Client: My target is the flagellum biosynthesis repressor protein FlbT from Alphaproteobacteria: MALKLSLKPGEKFVVNGAVIANGDRRSSLVIQNKVSILREKDIMRQEDVNTPARRIYFPIMLCYLDPDSRAKYIEEFMTRMTEFMSVVEDPEAKARCIEISADVMNSNYYRALMTCKKLFDYEKKRLEYVP

My starting design is an 85-residue minibinder: SAIDILKFFLKILESMDKQGSGGASEEYEVVFNDYVLRALLKFTGSKDKKKKAIIRKKIKSASTASRRRKLLKKFAKELLQQVSQ

In silico complex, binder last:
Amino acid sequence: MALKLSLKPGEKFVVNGAVIANGDRRSSLVIQNKVSILREKDIMRQEDVNTPARRIYFPIMLCYLDPDSRAKYIEEFMTRMTEFMSVVEDPEAKARCIEISADVMNSNYYRALMTCKKLFDYEKKRLEYVP
Amino acid sequence: SAIDILKFFLKILESMDKQGSGGASEEYEVVFNDYVLRALLKFTGSKDKKKKAIIRKKIKSASTASRRRKLLKKFAKELLQQVSQ
């Protein structure tokens, strides 16, 4: 139930839509109930949405952080996921896409984001292979 | 490809059936079902106006989300068989 956070000086995170910045010292917080939370390293900026997998990640992140507009973000997610699925051939990447879609379906947005990061690894592997 | 997209839709629709009434969010079901319908109409092609009209009419007449999902699954399976040949 409880989530322990160790925060670096100046580290930011979003909890239930509020942006919180840690002070000048390392701190430890315990969140005692279920919340929507995302660490700074997992917050994607719009200018970094430059690969097919990132185009899937971004709308999921917005579903998690901005629930009032979820219908719009789910529409974008479906568009980007079907674009990705139309070109992906690797069975493991396809399996991750099914997992991501199931998690989005069940509003498990944080888990969907973590699975989507595995698609980033897939994309990196393909780019390194191209002669 | 249309084949990969249709297979993807079928797996998601089957997952919704396994989740039962407490699984999928209402927001997701509404958006997803609409997206699948639009894709089915696109994949059916511009020449088959009668088939498109039948699909639209049957989906519009579905009284529940569960019935709509079953119809979308049926149409997706039929189209998948056609485009696989």

How does it sit?

Consultant: All structures and binding changes here are computed, not measured. On the binder's first helix, Phe8 nestles among the target's Met81, Met85, Ile98 and Ser101, while Asp4 forms a salt bridge with Lys94. The following loop meets the target's Met105. On the binder's second helix, Tyr35 lies against the target's Met78 and Thr79 and hydrogen-bonds to Thr82, and Arg38 pairs with Glu75.

Client: Is F8M+M16K+R38A harmful or helpful?

Consultant: Very harmful, the prediction suggests. No reliable binding mode emerges. Losing the Phe8 ring, putting a charge where Met16 meets the target's Met105, and removing Arg38's salt bridge could each contribute.

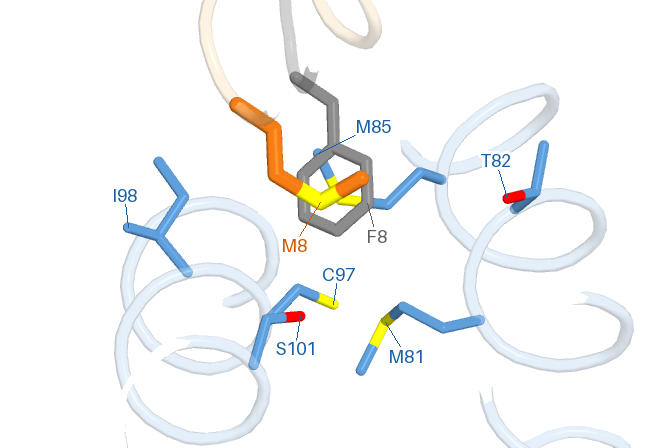
F8M near the target's Met81, Met85 and Ile98, with the old side chain gray, the new one orange and target residues blue. The close-ups each come from a single predicted structure, whose polar contacts are dashed; a bond that most other predictions lack is treated as absent in the text.

Client: Can I order S1T+Y35T without worrying about losing binding?

Consultant: No, binding likely drops sharply, and the binder cannot be placed with confidence. Ser1 bonds to the target's Ser86 through its backbone, which threonine shares, so I suspect position 35, where threonine may be too short to replace tyrosine.

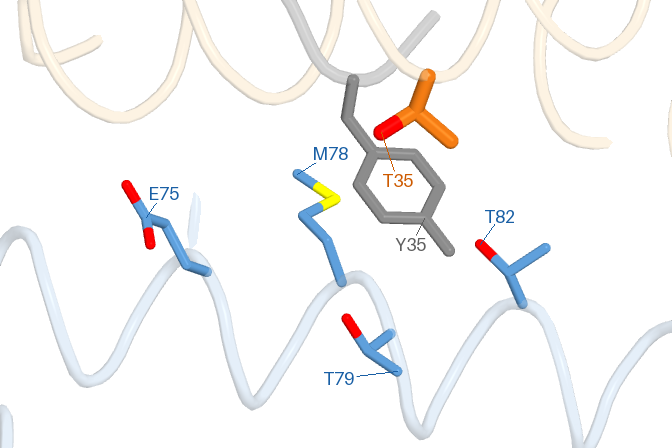
Y35T beside the target's Met78, Thr79 and Thr82.

Client: Is D4L+F8K an improvement or a regression over the working design?

Consultant: A large predicted regression, with no dependable docking. Leucine cannot pair with the target's Lys94, and lysine at position 8 would bring a charge into a greasy pocket.

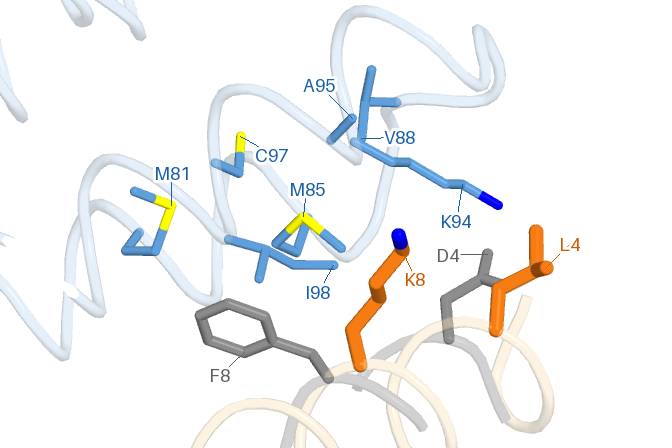
D4L+F8K laid onto the earlier design's pose, near the target's Met81, Met85, Lys94 and Ile98.

Client: True or false: F9T+A24Y+R38Y strengthens binding.

Consultant: False; predicted binding gets much weaker, and the placement is uncertain. The candidate shrinks Phe9, which rests on the target's Thr82, adds bulk beside Met105, and removes the partner of Glu75. Their effects cannot be separated.

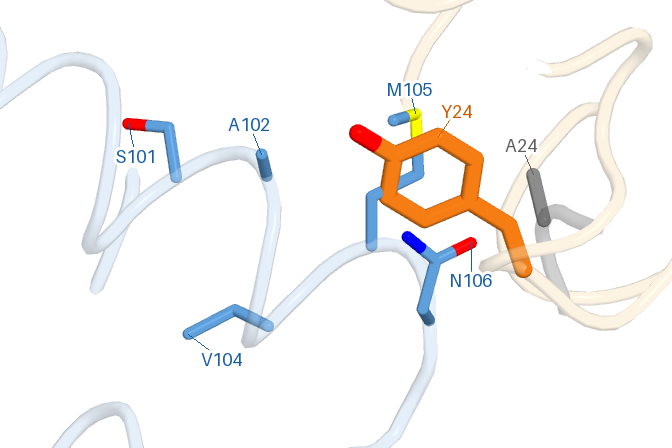
A24Y laid onto the earlier design's pose, near the target's Val104, Met105 and Asn106.

Client: Should D4Q+F8I+E27W be considered a gain-of-binding candidate?

Consultant: No, it is expected to lose heavily, and its position is unresolved. Glutamine lacks the charge to pair with the target's Lys94, and tryptophan replaces an acid beside Arg70. Isoleucine is hydrophobic but may fill the Phe8 pocket poorly.

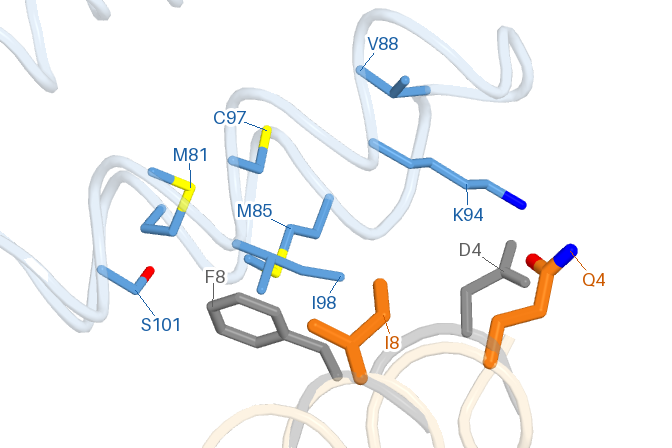
F8I and D4Q near the target's Met81, Met85, Lys94 and Ile98.

Client: Would Y35H+K52E hurt or help?

Consultant: It helps greatly in the prediction and becomes the working design. His35 keeps tyrosine's contacts with the target's Met78, Thr79 and Thr82, and adds a hydrogen bond to the Met78 backbone. A compact polar ring may suit this spot, although Glu52, which has no lasting target contact, could contribute indirectly.

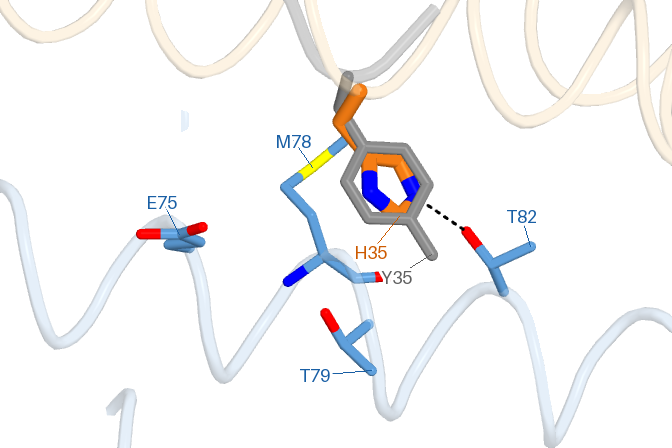
Y35H beside the target's Met78, Thr79 and Thr82.

Client: Can I order F8I+F9N and keep my binding?

Consultant: No, expect a steep drop, with no trustworthy complex. In the working design, Phe8's pocket includes the target's Cys97, and Phe9 leans on Met78. Removing both rings probably strips away too much hydrophobic surface.

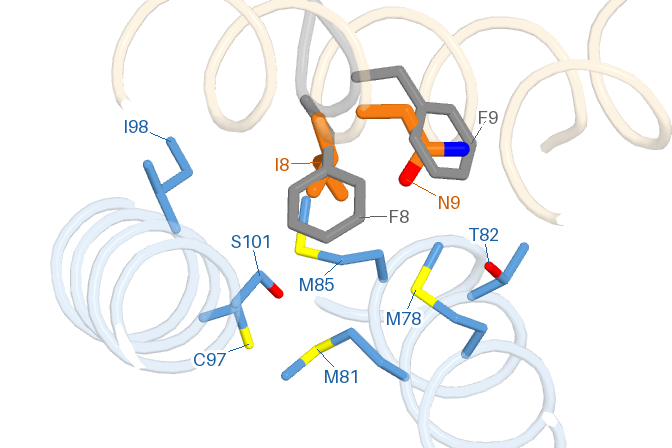
F8I+F9N laid onto the earlier design's pose, near the target's Met78, Met81, Met85 and Ile98.

Client: Is Q19Y a step forward or back?

Consultant: A step back in predicted binding. Gln19, on the first helix, rests against the target's Asn106, whereas tyrosine finds no consistent partner. That polar edge seems to suit a flexible amide better than a large ring.

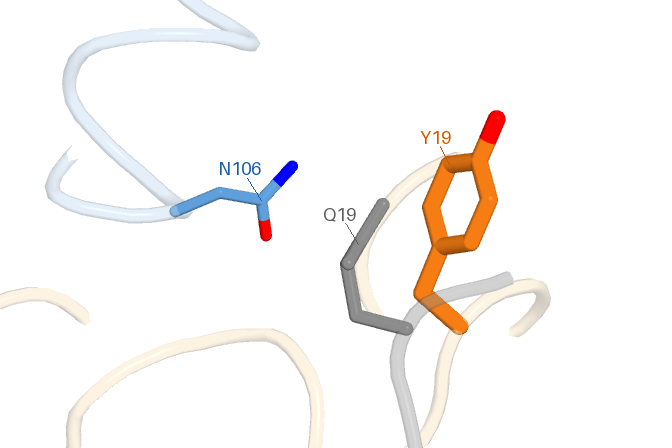
Q19Y near the target's Asn106.

Client: True or false: S1Q+F9L improves binding.

Consultant: False; modelled binding weakens greatly. Gln1 loses serine's faint touch on the target's Ser86, and Leu9 only grazes Met78 and Thr82. The binder's Asp4 also loses its salt bridge. The smaller side chain at 9 may loosen the helix, though it is not tested alone.

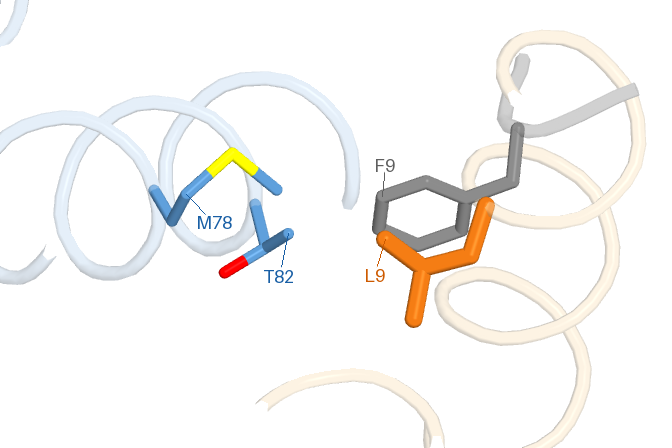
F9L beside the target's Met78 and Thr82.

Client: Does R38Y count as a gain of binding?

Consultant: No, it is a large predicted loss, leaving no credible docking. Arg38 only brushes the target's Glu75 in the working design, so contacts don't explain the size. Its positive charge may matter near that acid, or tyrosine may fit badly.

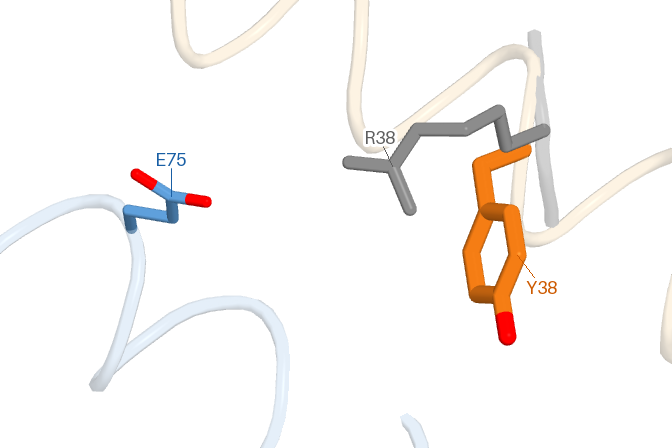
R38Y near the target's Glu75.

Client: Is Y28E harmful or helpful?

Consultant: Helpful, by prediction, and it is carried forward. Tyr28, on the second helix, touches only the target's Arg70 at this stage, while glutamate also reaches Ala71 and Ile74. Its negative charge plausibly suits the arginine, although no salt bridge appears.

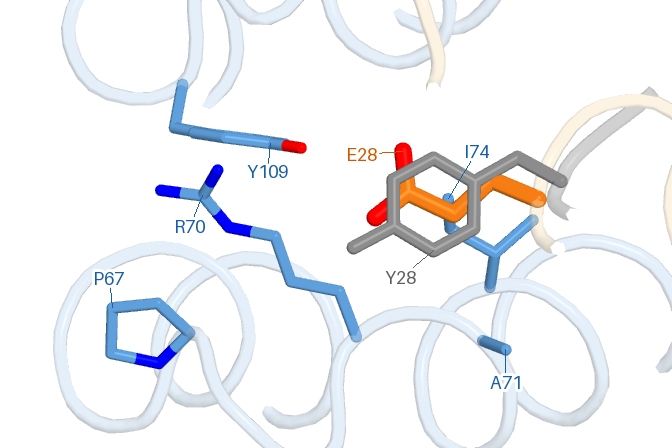
Y28E near the target's Arg70, Ala71 and Ile74.

Client: Can I order G22P+A24Q+E29L without risking binding?

Consultant: Yes, binding should improve, and all three join the working design. In the binder's loop, Pro22 settles against the target's Asn106, which glycine hardly reaches, and makes a backbone hydrogen bond to Ser107. Gln24 trades alanine's backbone bond with Met105 for packing there, and hydrogen-bonds to Ser107, Tyr109 and the Val104 backbone. Leu29 just skims Met105. Proline may also stiffen the loop, but no substitution earns the credit alone.

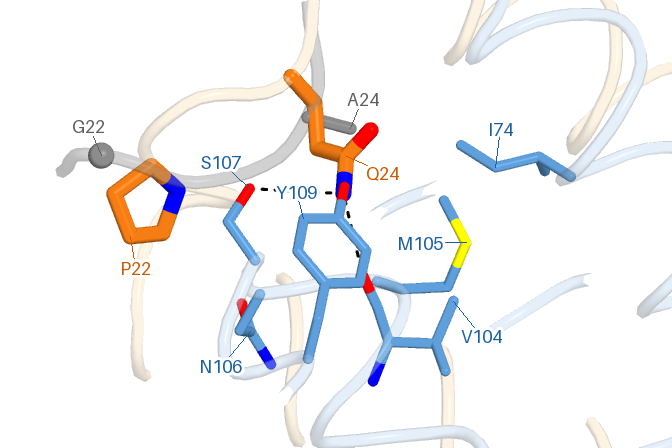
G22P and A24Q near the target's Val104, Met105, Asn106, Ser107 and Tyr109.

Client: Is Q24V an improvement or a regression?

Consultant: Neither; it is predicted to perform on par, so Gln24 stays. Valine gives up the bonds to the target's Val104 and Tyr109, but still touches Met105 and bonds to Ser107 through its own backbone. Glutamine's side-chain bonds therefore look dispensable.

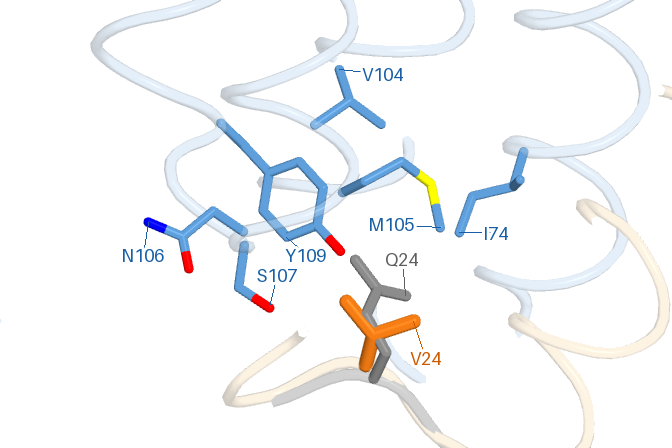
Q24V near the target's Val104, Met105, Ser107 and Tyr109.

Client: True or false: F8L+F9Y+L71A strengthens binding.

Consultant: False; computed binding falls substantially. Leu8 keeps the target's Met85 and Ile98 but loses Met81, Cys97 and Ser101. Tyr9 holds Met78 and adds a hydrogen bond to Thr82, while the binder's position 71 stays off the interface. An underfilled pocket is my leading suspect, though Ala71 could disturb the fold.

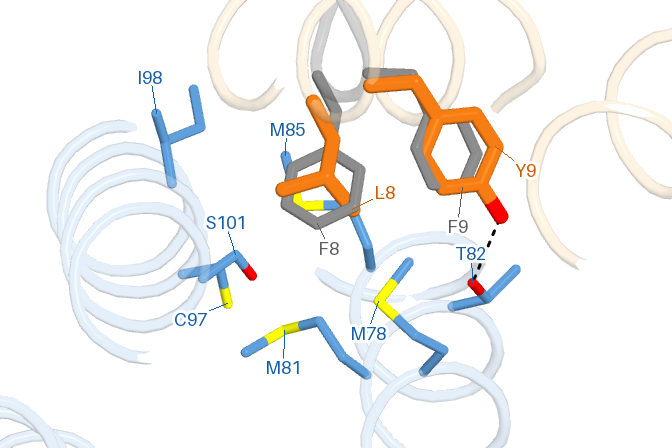
F8L and F9Y near the target's Met78, Met81, Thr82, Met85 and Ile98.

Client: Should Q24K be considered a gain of binding?

Consultant: No, the predicted effect is neutral, and Gln24 remains. Lysine preserves glutamine's contacts with the target's Val104, Met105, Ser107 and Tyr109, and adds Ile74 to no evident benefit. The position seems fairly tolerant.

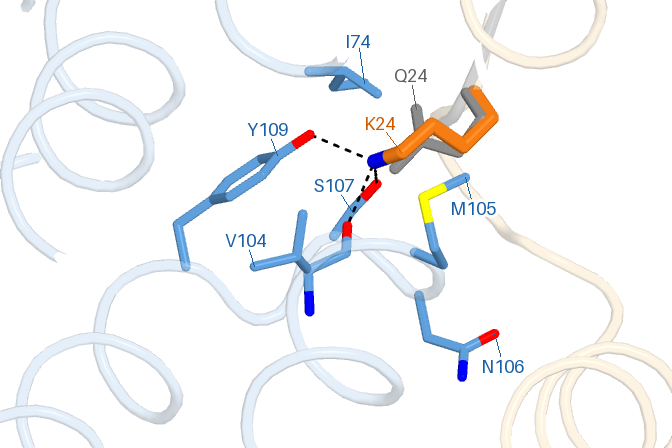
Q24K near the target's Ile74, Val104, Met105, Ser107 and Tyr109.

Client: Does Q24Y+H35F help or harm?

Consultant: It harms predicted binding severely. Tyr24 extends to the target's Arg70 and Ile74, though it loses the Ser107 hydrogen bond. Phe35 lies against Glu75, Met78 and Thr79 but cannot make histidine's bonds to Thr82 and the Met78 backbone. I suspect those missing bonds, without clearing tyrosine.

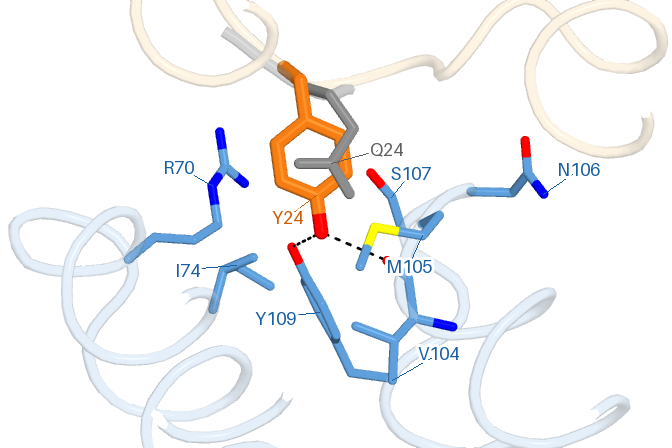
Q24Y near the target's Arg70, Ile74, Met105, Ser107 and Tyr109.

Client: Can I order E27Q+A39L without losing binding?

Consultant: No, binding likely drops a long way. On the second helix, Gln27 loses glutamate's contact with the target's Ala71, while Leu39 presses on Thr82, which alanine scarcely meets. The binder's Ser15, Ser21 and Pro22 also let go of the target's Asn106. Added bulk might shift the binder, or the lost charge might matter.

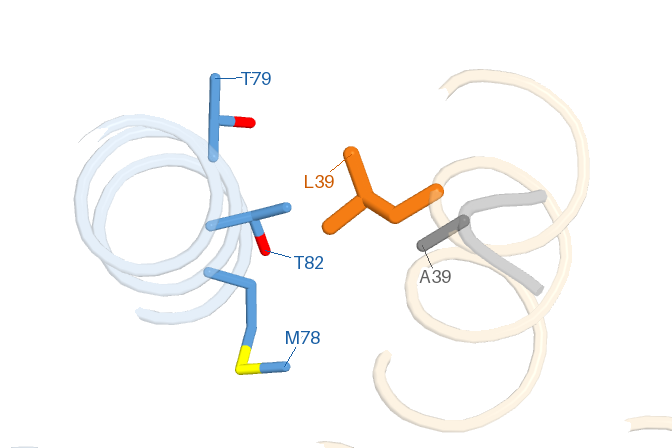
A39L near the target's Met78, Thr79 and Thr82.

Client: Which design is best overall?

Consultant: The one carrying G22P+A24Q+Y28E+E29L+Y35H+K52E. It has a confidently modelled interface and is predicted to bind far better than the start: SAIDILKFFLKILESMDKQGSPGQSEEELVVFNDHVLRALLKFTGSKDKKKEAIIRKKIKSASTASRRRKLLKKFAKELLQQVSQ

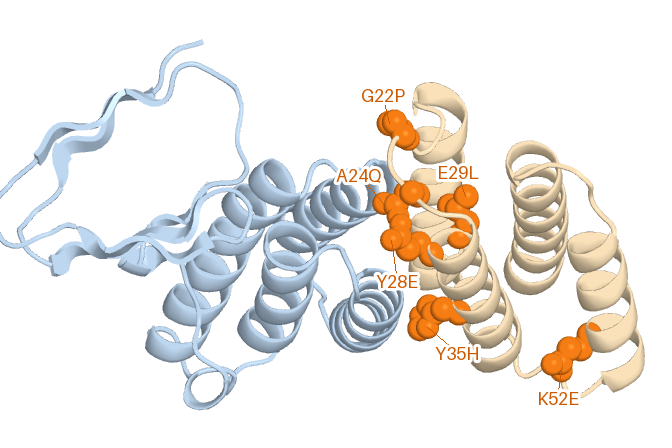
The final complex, with the target pale blue, the binder pale orange and side chains that differ from the start as orange spheres.

Client: What does this target want from a binder?

Consultant: The predictions favor phenylalanine at binder position 8, filling the pocket of Met81, Met85, Cys97, Ile98 and Ser101, and another at 9 against Met78. At 35 they favor a ring that hydrogen-bonds to Thr82, with histidine in the best design. The evidence for these three comes from combined substitutions.

Single substitutions support glutamate at 28 near the target's Arg70, glutamine at 19 beside Asn106, and arginine at 38 near Glu75. The best design also keeps Asp4 paired with the target's Lys94, and holds its loop against Met105, Asn106 and Ser107, with proline at 22 and room for glutamine, valine or lysine at 24.

The predictions argue against tyrosine at 19 or 38 and, less directly, against smaller or charged residues at 8, shrinking Phe9, losing the hydrogen bonds at 35, and neutralizing Glu27 while enlarging Ala39.